# Substitutions in a minibinder against the dynein regulation protein LC7

A surface that mixes nonpolar and charged side chains poses a double problem: a binder must cover the greasy groups closely while leaving the charged ones either paired or in water. The largely helical site considered here, on the dynein regulation protein LC7 from Nitrososphaerota, is such a surface. No binding was measured, and every structure and outcome below is a computed prediction.

Target sequence: MSEARNYQSICDQIHKLDPKIRFAGIINERGRLIEGGMKSGLTTFSSAKDDEMLFMELVLRVKMRQDFDTQLGKVKFAMALRDKVLEMSFPIDKHVLFVVSESDVDFGVIPKKIIQIIS

Starting minibinder, 94 residues: MEISPEFRQYLLNLVKGSALYRKFLRLAAKSSAGPGNLTPEERAQYAKAIALLVDAFLVIFGDDPDAEEAIVAQMPGLSPENEEVVRELARRKR

Predicted complex (target, then binder):
Amino acid sequence: MSEARNYQSICDQIHKLDPKIRFAGIINERGRLIEGGMKSGLTTFSSAKDDEMLFMELVLRVKMRQDFDTQLGKVKFAMALRDKVLEMSFPIDKHVLFVVSESDVDFGVIPKKIIQIIS
Amino acid sequence: MEISPEFRQYLLNLVKGSALYRKFLRLAAKSSAGPGNLTPEERAQYAKAIALLVDAFLVIFGDDPDAEEAIVAQMPGLSPENEEVVRELARRKR
């Protein structure tokens, strides 16, 4: 039996996973944030315009990776570790779950816990 | 949504520089030399590449009134049949 996903609940669970998580949001096929977002009370590092451009690019990259699904299997997640943040993207249904944390989270653990939440 | 022409061109360059787009161009050229030139595996790869590229170009053009024409313009070498596939995918997924 399949279950309908509750994206708000997923984003809420991810925010509770670790206090260093700053952003957990669902990005649709067009690069639009449709659920979740910044942790309550935090100021984004980027403008709203910059976020739109970031989301369009990350969705494009997820779609282009699907080219190798037959050979390599489906992508579970991708990440970029930056000086200030860890950015993580997880395909979920036809969307992308985008999660941003401070850079010093355990990047060997946190993505696996997120995969368990969305599986 | 109003993105700058420069950012739109950046996104187009990103897609057109990808292995996906290069695969599409290669298979389109091979297919145009004759329908029997693609193996069954290559035909499946070609159909998948077309679908994925339409999805990608809809990120860039999906809000445009001319999305179908804009997407077709980015995909040279399509047969008339595959051009209609692209248009149908673009209409259905908008």

In the starting model, the binder's first and third helices lay against target Met53, Met56, Leu60 and Met64. Around this strip, binder Tyr10 hydrogen-bonded to target Glu57, while binder Lys23 and Asp63 formed salt bridges with target Asp67 and Arg32, respectively. Each trial made its substitutions in the working design, meaning the best binder up to that point, and was compared with it.

## Trial 1

The Leu58Gln/Val59Ile mutant was predicted to bind far less avidly than the working design and was discarded. In the binder's third helix, Leu58 had only grazed target Arg30, whereas Val59 had nestled against target Met56, Leu60 and Lys63. The mutant could not be placed reliably on the target, so its contacts were unknown. Isoleucine's extra carbon may have crowded a close fit, although the glutamine could also have been responsible.

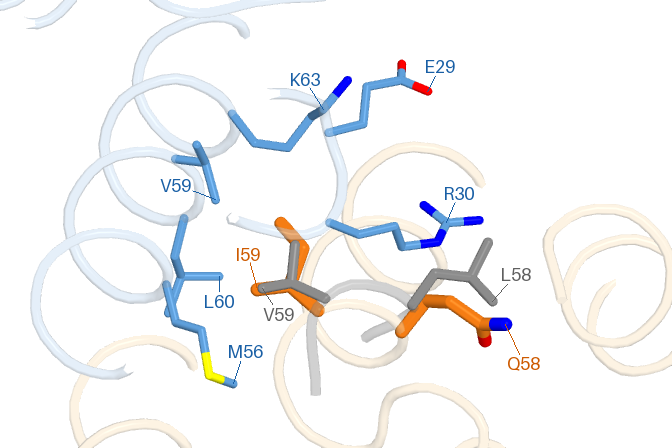
Val59Ile and Leu58Gln, with old side chains in gray, new ones in orange, and target residues including Arg30, Met56, Leu60 and Lys63 in blue. These views use one predicted model apiece and draw its polar contacts as dashes; the discussion ignores those that don't recur across predictions.

## Trial 2

In terms of predicted binding, Tyr10Phe with Leu58Phe was a step backward, and neither was kept. Phe10, in the binder's first helix, still lay against target Glu57 but lacked the hydroxyl that had hydrogen-bonded to it. Phe58 made fuller contact with target Arg30, while binder Lys93 exchanged its backbone hydrogen bond to that arginine for a salt bridge with target Glu29. Leaving Glu57 without its donor was a plausible cost, though not one tested alone.

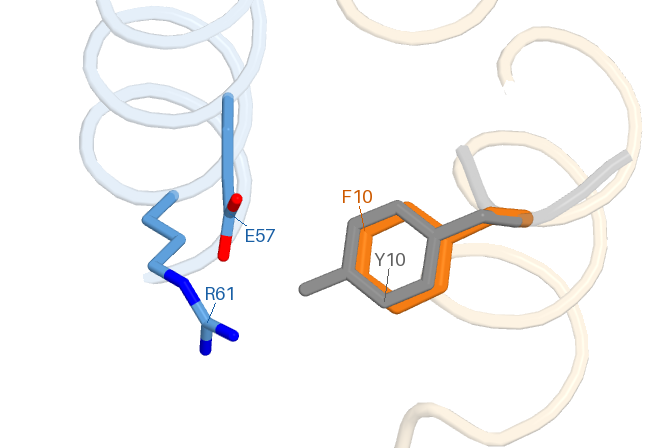
Tyr10Phe beside target Glu57 and Arg61.

## Trial 3

The binder with Lys23His and Val59Gly was predicted to underperform the working design and was dropped. No trustworthy arrangement of the complex emerged. Histidine, shorter than lysine and mostly uncharged, would be a poor replacement in the second helix's salt bridge to target Asp67. Glycine would remove the side chain that covered target Met56 and Leu60, and it also tends to destabilize helices. Either could have explained the decline.

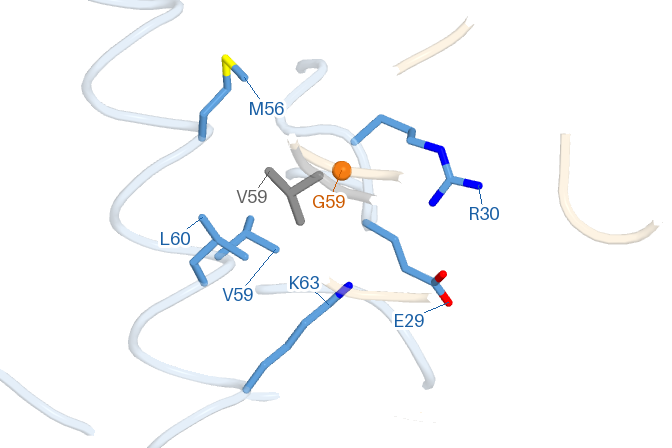
Val59Gly near target Met56, Leu60 and Lys63.

## Trial 4

Phe7Trp with Leu20Met was classed as roughly neutral for predicted affinity, so the working design stood. Trp7, in the binder's first helix, rested on target Met53 as phenylalanine had, and Met20, in the second, preserved leucine's contacts with target Met64 and Asp67. Each substitution exchanged one hydrophobic side chain for another that apparently did the same job.

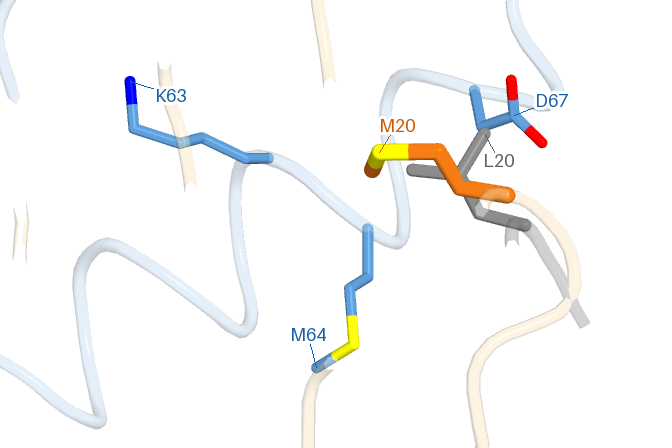
Leu20Met beside target Lys63, Met64 and Asp67.

## Trial 5

With Leu20Asp and Asp63Thr, binding was expected to stay about level, and the pair was not adopted. Asp20 gave up leucine's packing and put a negative charge near target Asp67, which lost its salt bridge to binder Lys23. Thr63, in a binder loop, could not retain the ion pair with target Arg32. New hydrogen bonds, from binder Tyr10 to target Arg61 and from the backbone of binder Ala19 to target Asp67, may have offset these losses.

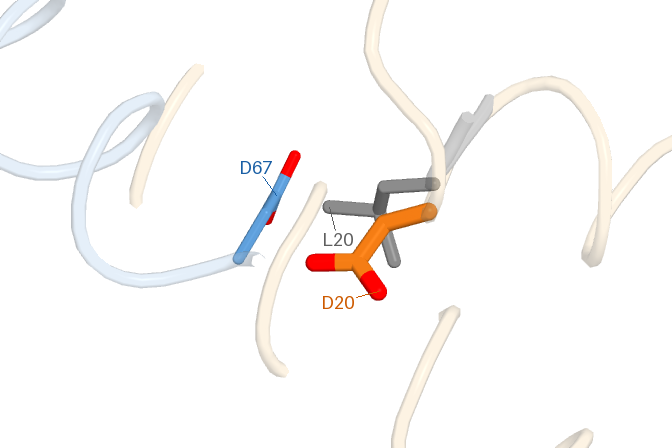
Leu20Asp near target Asp67, with the old binder superimposed on the new pose.

## Trial 6

Leu20Val and Leu58Asp left the modelled interaction essentially undisturbed and were not retained. The shorter Val20 still touched target Asp67 but no longer reached target Met64. Asp58 turned a glancing contact with target Arg30 into a salt bridge, and binder Lys93 paired with target Glu29. Exposed ion pairs often yield little, because their partners were already well hydrated.

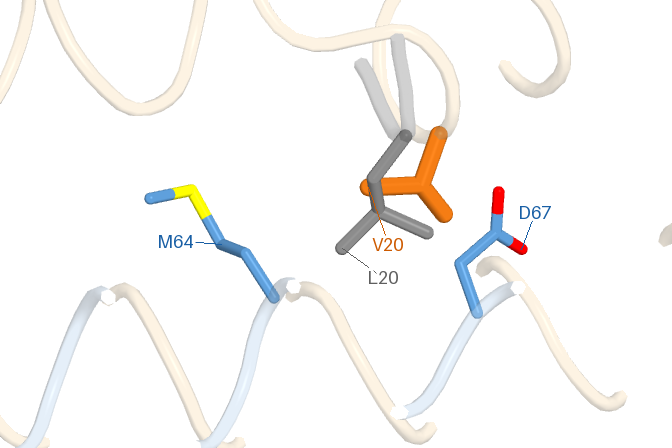
Leu20Val beside target Met64 and Asp67.

## Trial 7

The Glu2Tyr/Phe7Trp mutant was predicted to bind about as avidly as the working design, which remained in place. Near the binder's amino terminus, Glu2 had only brushed target Lys49, and tyrosine found no lasting partner. Trp7 again lay on target Met53. As in trial 4, a larger ring seemed to offer nothing beyond what phenylalanine supplied.

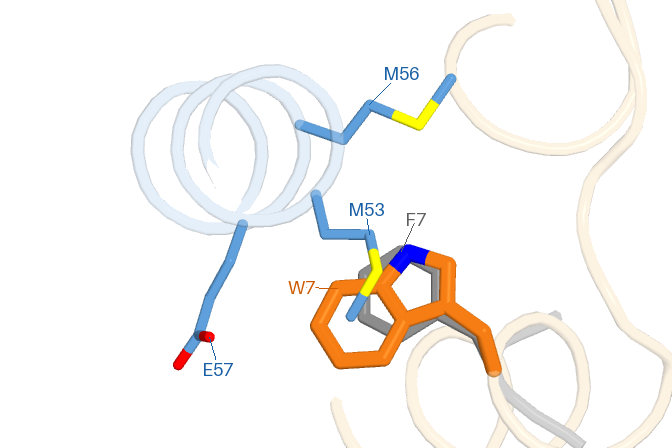
Phe7Trp near target Met53, Met56 and Glu57.

## Trial 8

For predicted binding, Phe7Leu with Leu20Ala was a setback, and both were rejected. Leu7 kept contact with target Met53, while Ala20 touched target Asp67 but fell short of target Met64. Valine had lost that same methionine contact without evident penalty, so this loss alone was a weak explanation. Shrinking both side chains may have buried too little nonpolar surface.

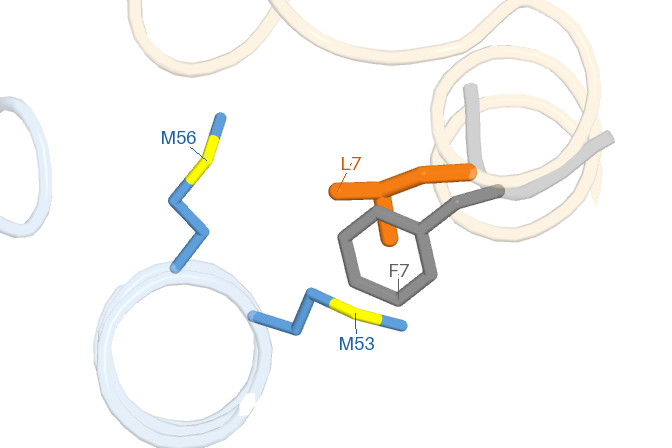
Phe7Leu beside target Met53 and Met56.

## Trial 9

The binder with Phe7Glu and Leu14Trp roughly matched the working design in the predictions and did not replace it. Glu7 still lay along target Met53 and added a salt bridge to target Lys49, suggesting that this position did not require a ring. Farther along the first helix, Trp14 kept leucine's contacts with target Arg61 and Met64 and extended to Leu60. Binder Val59, however, lost touch with target Lys63.

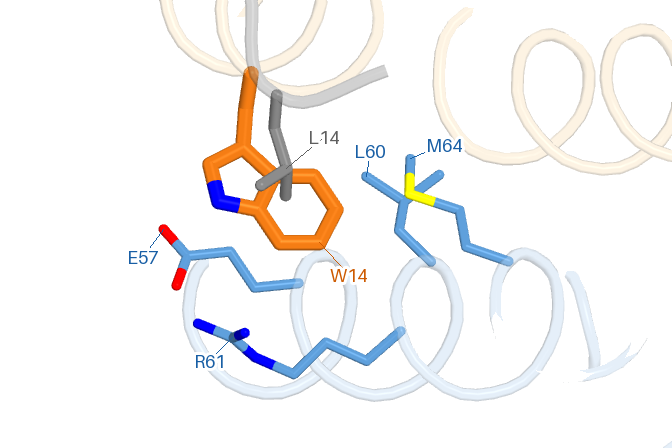
Leu14Trp among target Glu57, Leu60, Arg61 and Met64.

## Trial 10

Leu52Tyr with Val59Glu was predicted to reduce affinity sharply, and the variant was abandoned. Its position on the target was too uncertain to assign contacts. Tyrosine added bulk where binder Leu52 had met target Gln66 and Asp67, and glutamate introduced a charge where valine had faced target Met56 and Leu60. Burying a carboxylate is costly. Isoleucine, glycine and glutamate at binder position 59 had all accompanied declines, suggesting a need for valine's size and nonpolar character, although each came with another substitution.

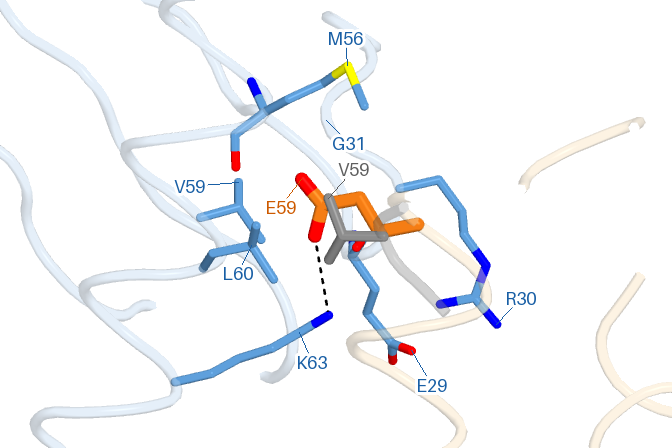
Val59Glu near target Arg30, Met56, Leu60 and Lys63.

## Trial 11

After Leu20Glu and Leu52Ile, binding was expected to remain about the same, and the working design was kept. Glu20 made a backbone hydrogen bond to target Asp67 but brought like charges together, and the salt bridge from binder Lys23 disappeared. Ile52 lost leucine's contacts with target Gln66 and Asp67. Elsewhere, binder Leu58 and Val59 engaged target Arg30, and binder Tyr10 hydrogen-bonded to target Arg61, perhaps in compensation.

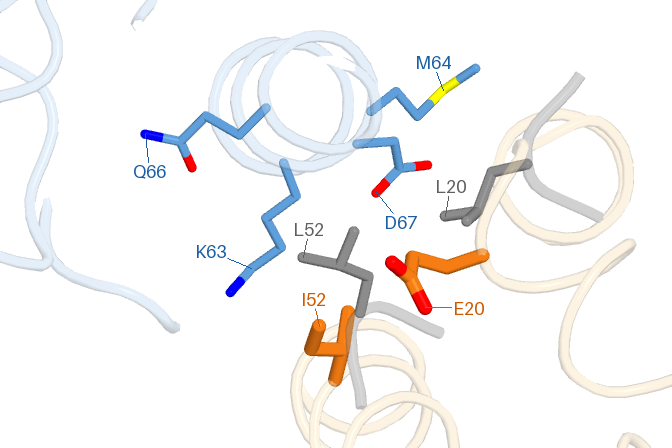
Leu20Glu and Leu52Ile near target Met64, Gln66 and Asp67.

## Trial 12

With Ile3Val and Arg94His, the predicted interaction was virtually unchanged, and neither was carried forward. Both lay at the ends of the binder chain. Val3 kept isoleucine's contact with target Met56 and also touched Glu52, while His94, like the arginine before it, only skimmed target Arg30. A slightly smaller aliphatic group seemed sufficient at position 3.

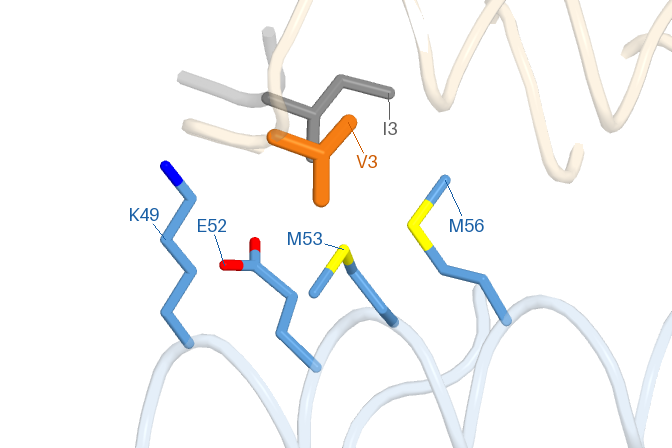
Ile3Val near target Glu52, Met53 and Met56.

## Trial 13

The Phe7Arg/Lys23Arg mutant was predicted to bind more avidly and became the working design. Arg7 preserved the packing on target Met53 while forming a salt bridge with target Asp50 and a hydrogen bond to the backbone of target Lys49. Arginine suits such a boundary, since its hydrocarbon stem can cover a nonpolar group while its tip reaches a carboxylate. Arg23 maintained the salt bridge to target Asp67. Binder Tyr10 and Leu11 also settled onto target Met53, and binder Leu14 onto target Leu60. The gain could not be assigned to either arginine alone.

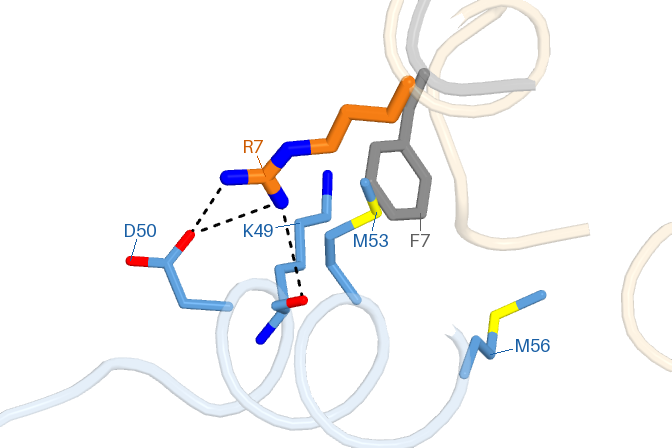
Phe7Arg beside target Lys49, Asp50 and Met53.

## Trial 14

In terms of predicted binding, Leu52Lys with Ala90Val was a large improvement, and both joined the arginines in the working design. By this stage binder Leu52 made only marginal contact with target Asp67, whereas Lys52 formed a salt bridge with it, alongside binder Arg23. Binder Val59 also gained contact with target Arg30. Position 90, in the fifth helix, had no sustained target contact before or after. Charge pairing was the more visible explanation, but an indirect effect of Val90 could not be excluded.

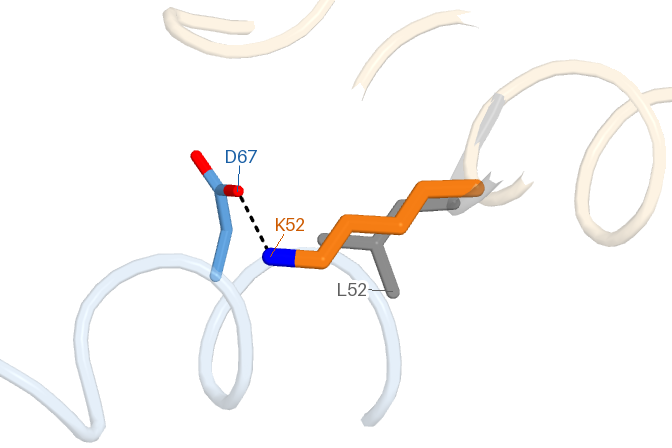
Leu52Lys beside target Asp67.

## Trial 15

The binder with Ile3Leu and Arg7Asp was computed to perform about as well as the working design and was set aside. Leu3 took over isoleucine's contact with target Met56. Asp7 stayed against target Met53 but paired with target Lys49 in place of Asp50. With opposite charges adjacent on the target, position 7 could apparently find a partner with either sign.

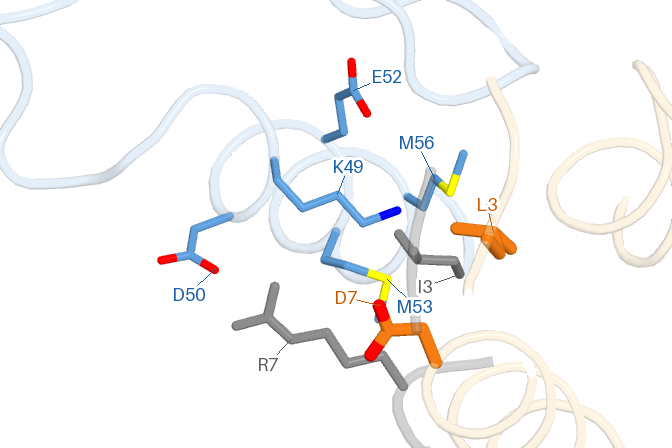
Arg7Asp and Ile3Leu near target Lys49, Asp50, Met53 and Met56.

## Trial 16

Pro35Asp with Ala56Ile was classed as lowering predicted affinity and was not kept. Binder loop position 35 stayed clear of the target. In the third helix, Ile56 pressed against target Leu60 and Lys63, which alanine had scarcely reached, but binder Leu14 lost target Leu60 and binder Val59 lost target Arg30. The larger side chain may have wedged its neighbors away, although removing proline could also have loosened the loop.

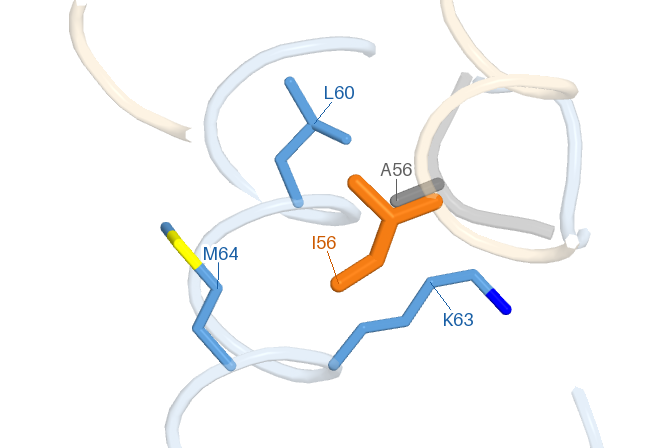
Ala56Ile beside target Leu60, Lys63 and Met64.

## Trial 17

With Glu2Lys and Tyr46Leu, binding was expected to hold roughly steady, and the working design stayed as it was. Lys2 came only into fleeting contact with target Glu52, which binder Met1 now touched. Neither tyrosine nor leucine at binder position 46 engaged the target consistently. Both positions were probably too peripheral to matter much.

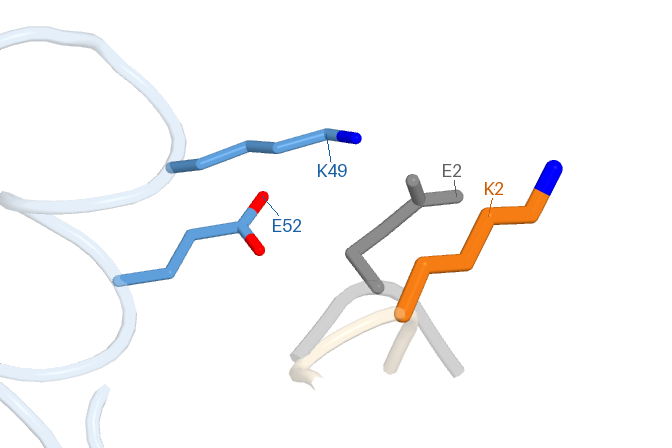
Glu2Lys near target Lys49 and Glu52.

## Trial 18

Arg23Met and Asp63Glu undermined the predicted interaction and were discarded. Glu63 conserved the salt bridge with target Arg32, but the uncharged Met23 lost the one with target Asp67 and found no replacement. That loss was the likelier cause. However, the corresponding lysine bridge had broken in trials 5 and 11 without a net penalty, so its value may have depended on the surrounding contacts.

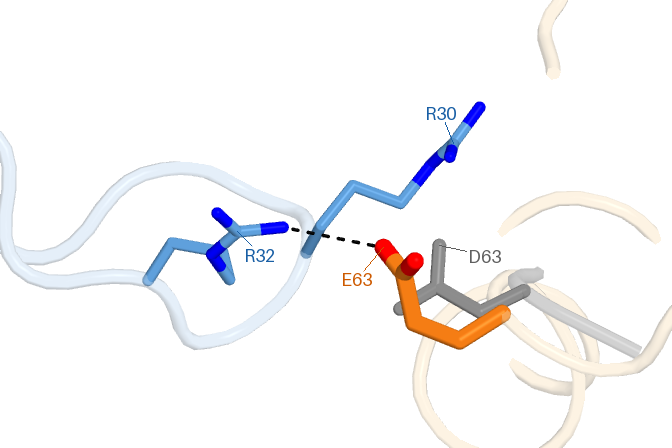
Asp63Glu beside target Arg30 and Arg32.

## Trial 19

The Tyr10Arg/Arg23Lys mutant was predicted to bind less avidly than the working design and was rejected. Lys23 still paired with target Asp67. Arg10 retained contact with target Met53 but lost tyrosine's packing on target Glu57 and its hydrogen bonds to target Glu57 and Arg61. Together with trial 2, this suggested that a ring bearing a hydroxyl suited position 10, though reverting Arg23 may have contributed.

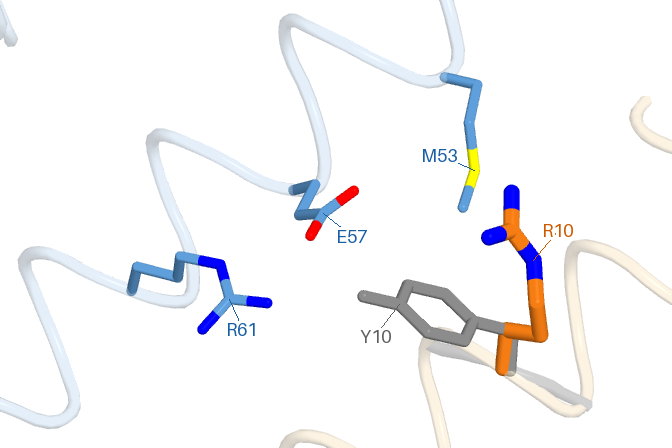
Tyr10Arg near target Met53, Glu57 and Arg61.

## What the target wants from a binder

The best design overall came from trial 14 and carried Phe7Arg, Lys23Arg, Leu52Lys and Ala90Val. It was predicted to bind far better than the starting design, with a confidently modelled interface.

Final sequence: MEISPERRQYLLNLVKGSALYRRFLRLAAKSSAGPGNLTPEERAQYAKAIAKLVDAFLVIFGDDPDAEEAIVAQMPGLSPENEEVVRELVRRKR

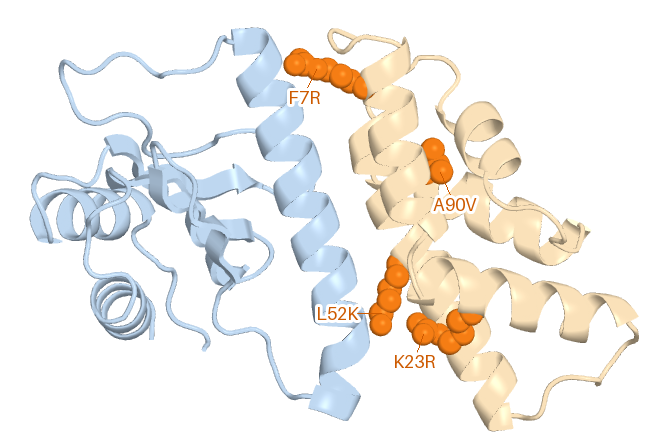
The final complex, with the target in pale blue, the binder in pale orange and side chains that differ from the start as orange spheres.

The predictions favored a closely fitted nonpolar center, with binder Ile3, Leu11, Leu14, Val15, Val59 and Ile60 covering the strip formed by target Met53, Met56, Leu60 and Met64. At the margins they favored matched polar groups: binder Arg23 and Lys52 against target Asp67, and binder Tyr10 hydrogen-bonding to target Glu57 and Arg61. Binder position 7 suited a side chain that could lie on target Met53 while pairing with target Asp50 or Lys49. Binder Asp63 paired with target Arg32, although that bridge was not shown to be essential, and binder position 20 tolerated varied chemistry.

The predictions argued against replacing binder Val59 or Tyr10, enlarging Ala56, removing the positive charge at position 23, or shrinking positions 7 and 20 together. Because substitutions were always made in pairs, these preferences remained inferences about the individual positions.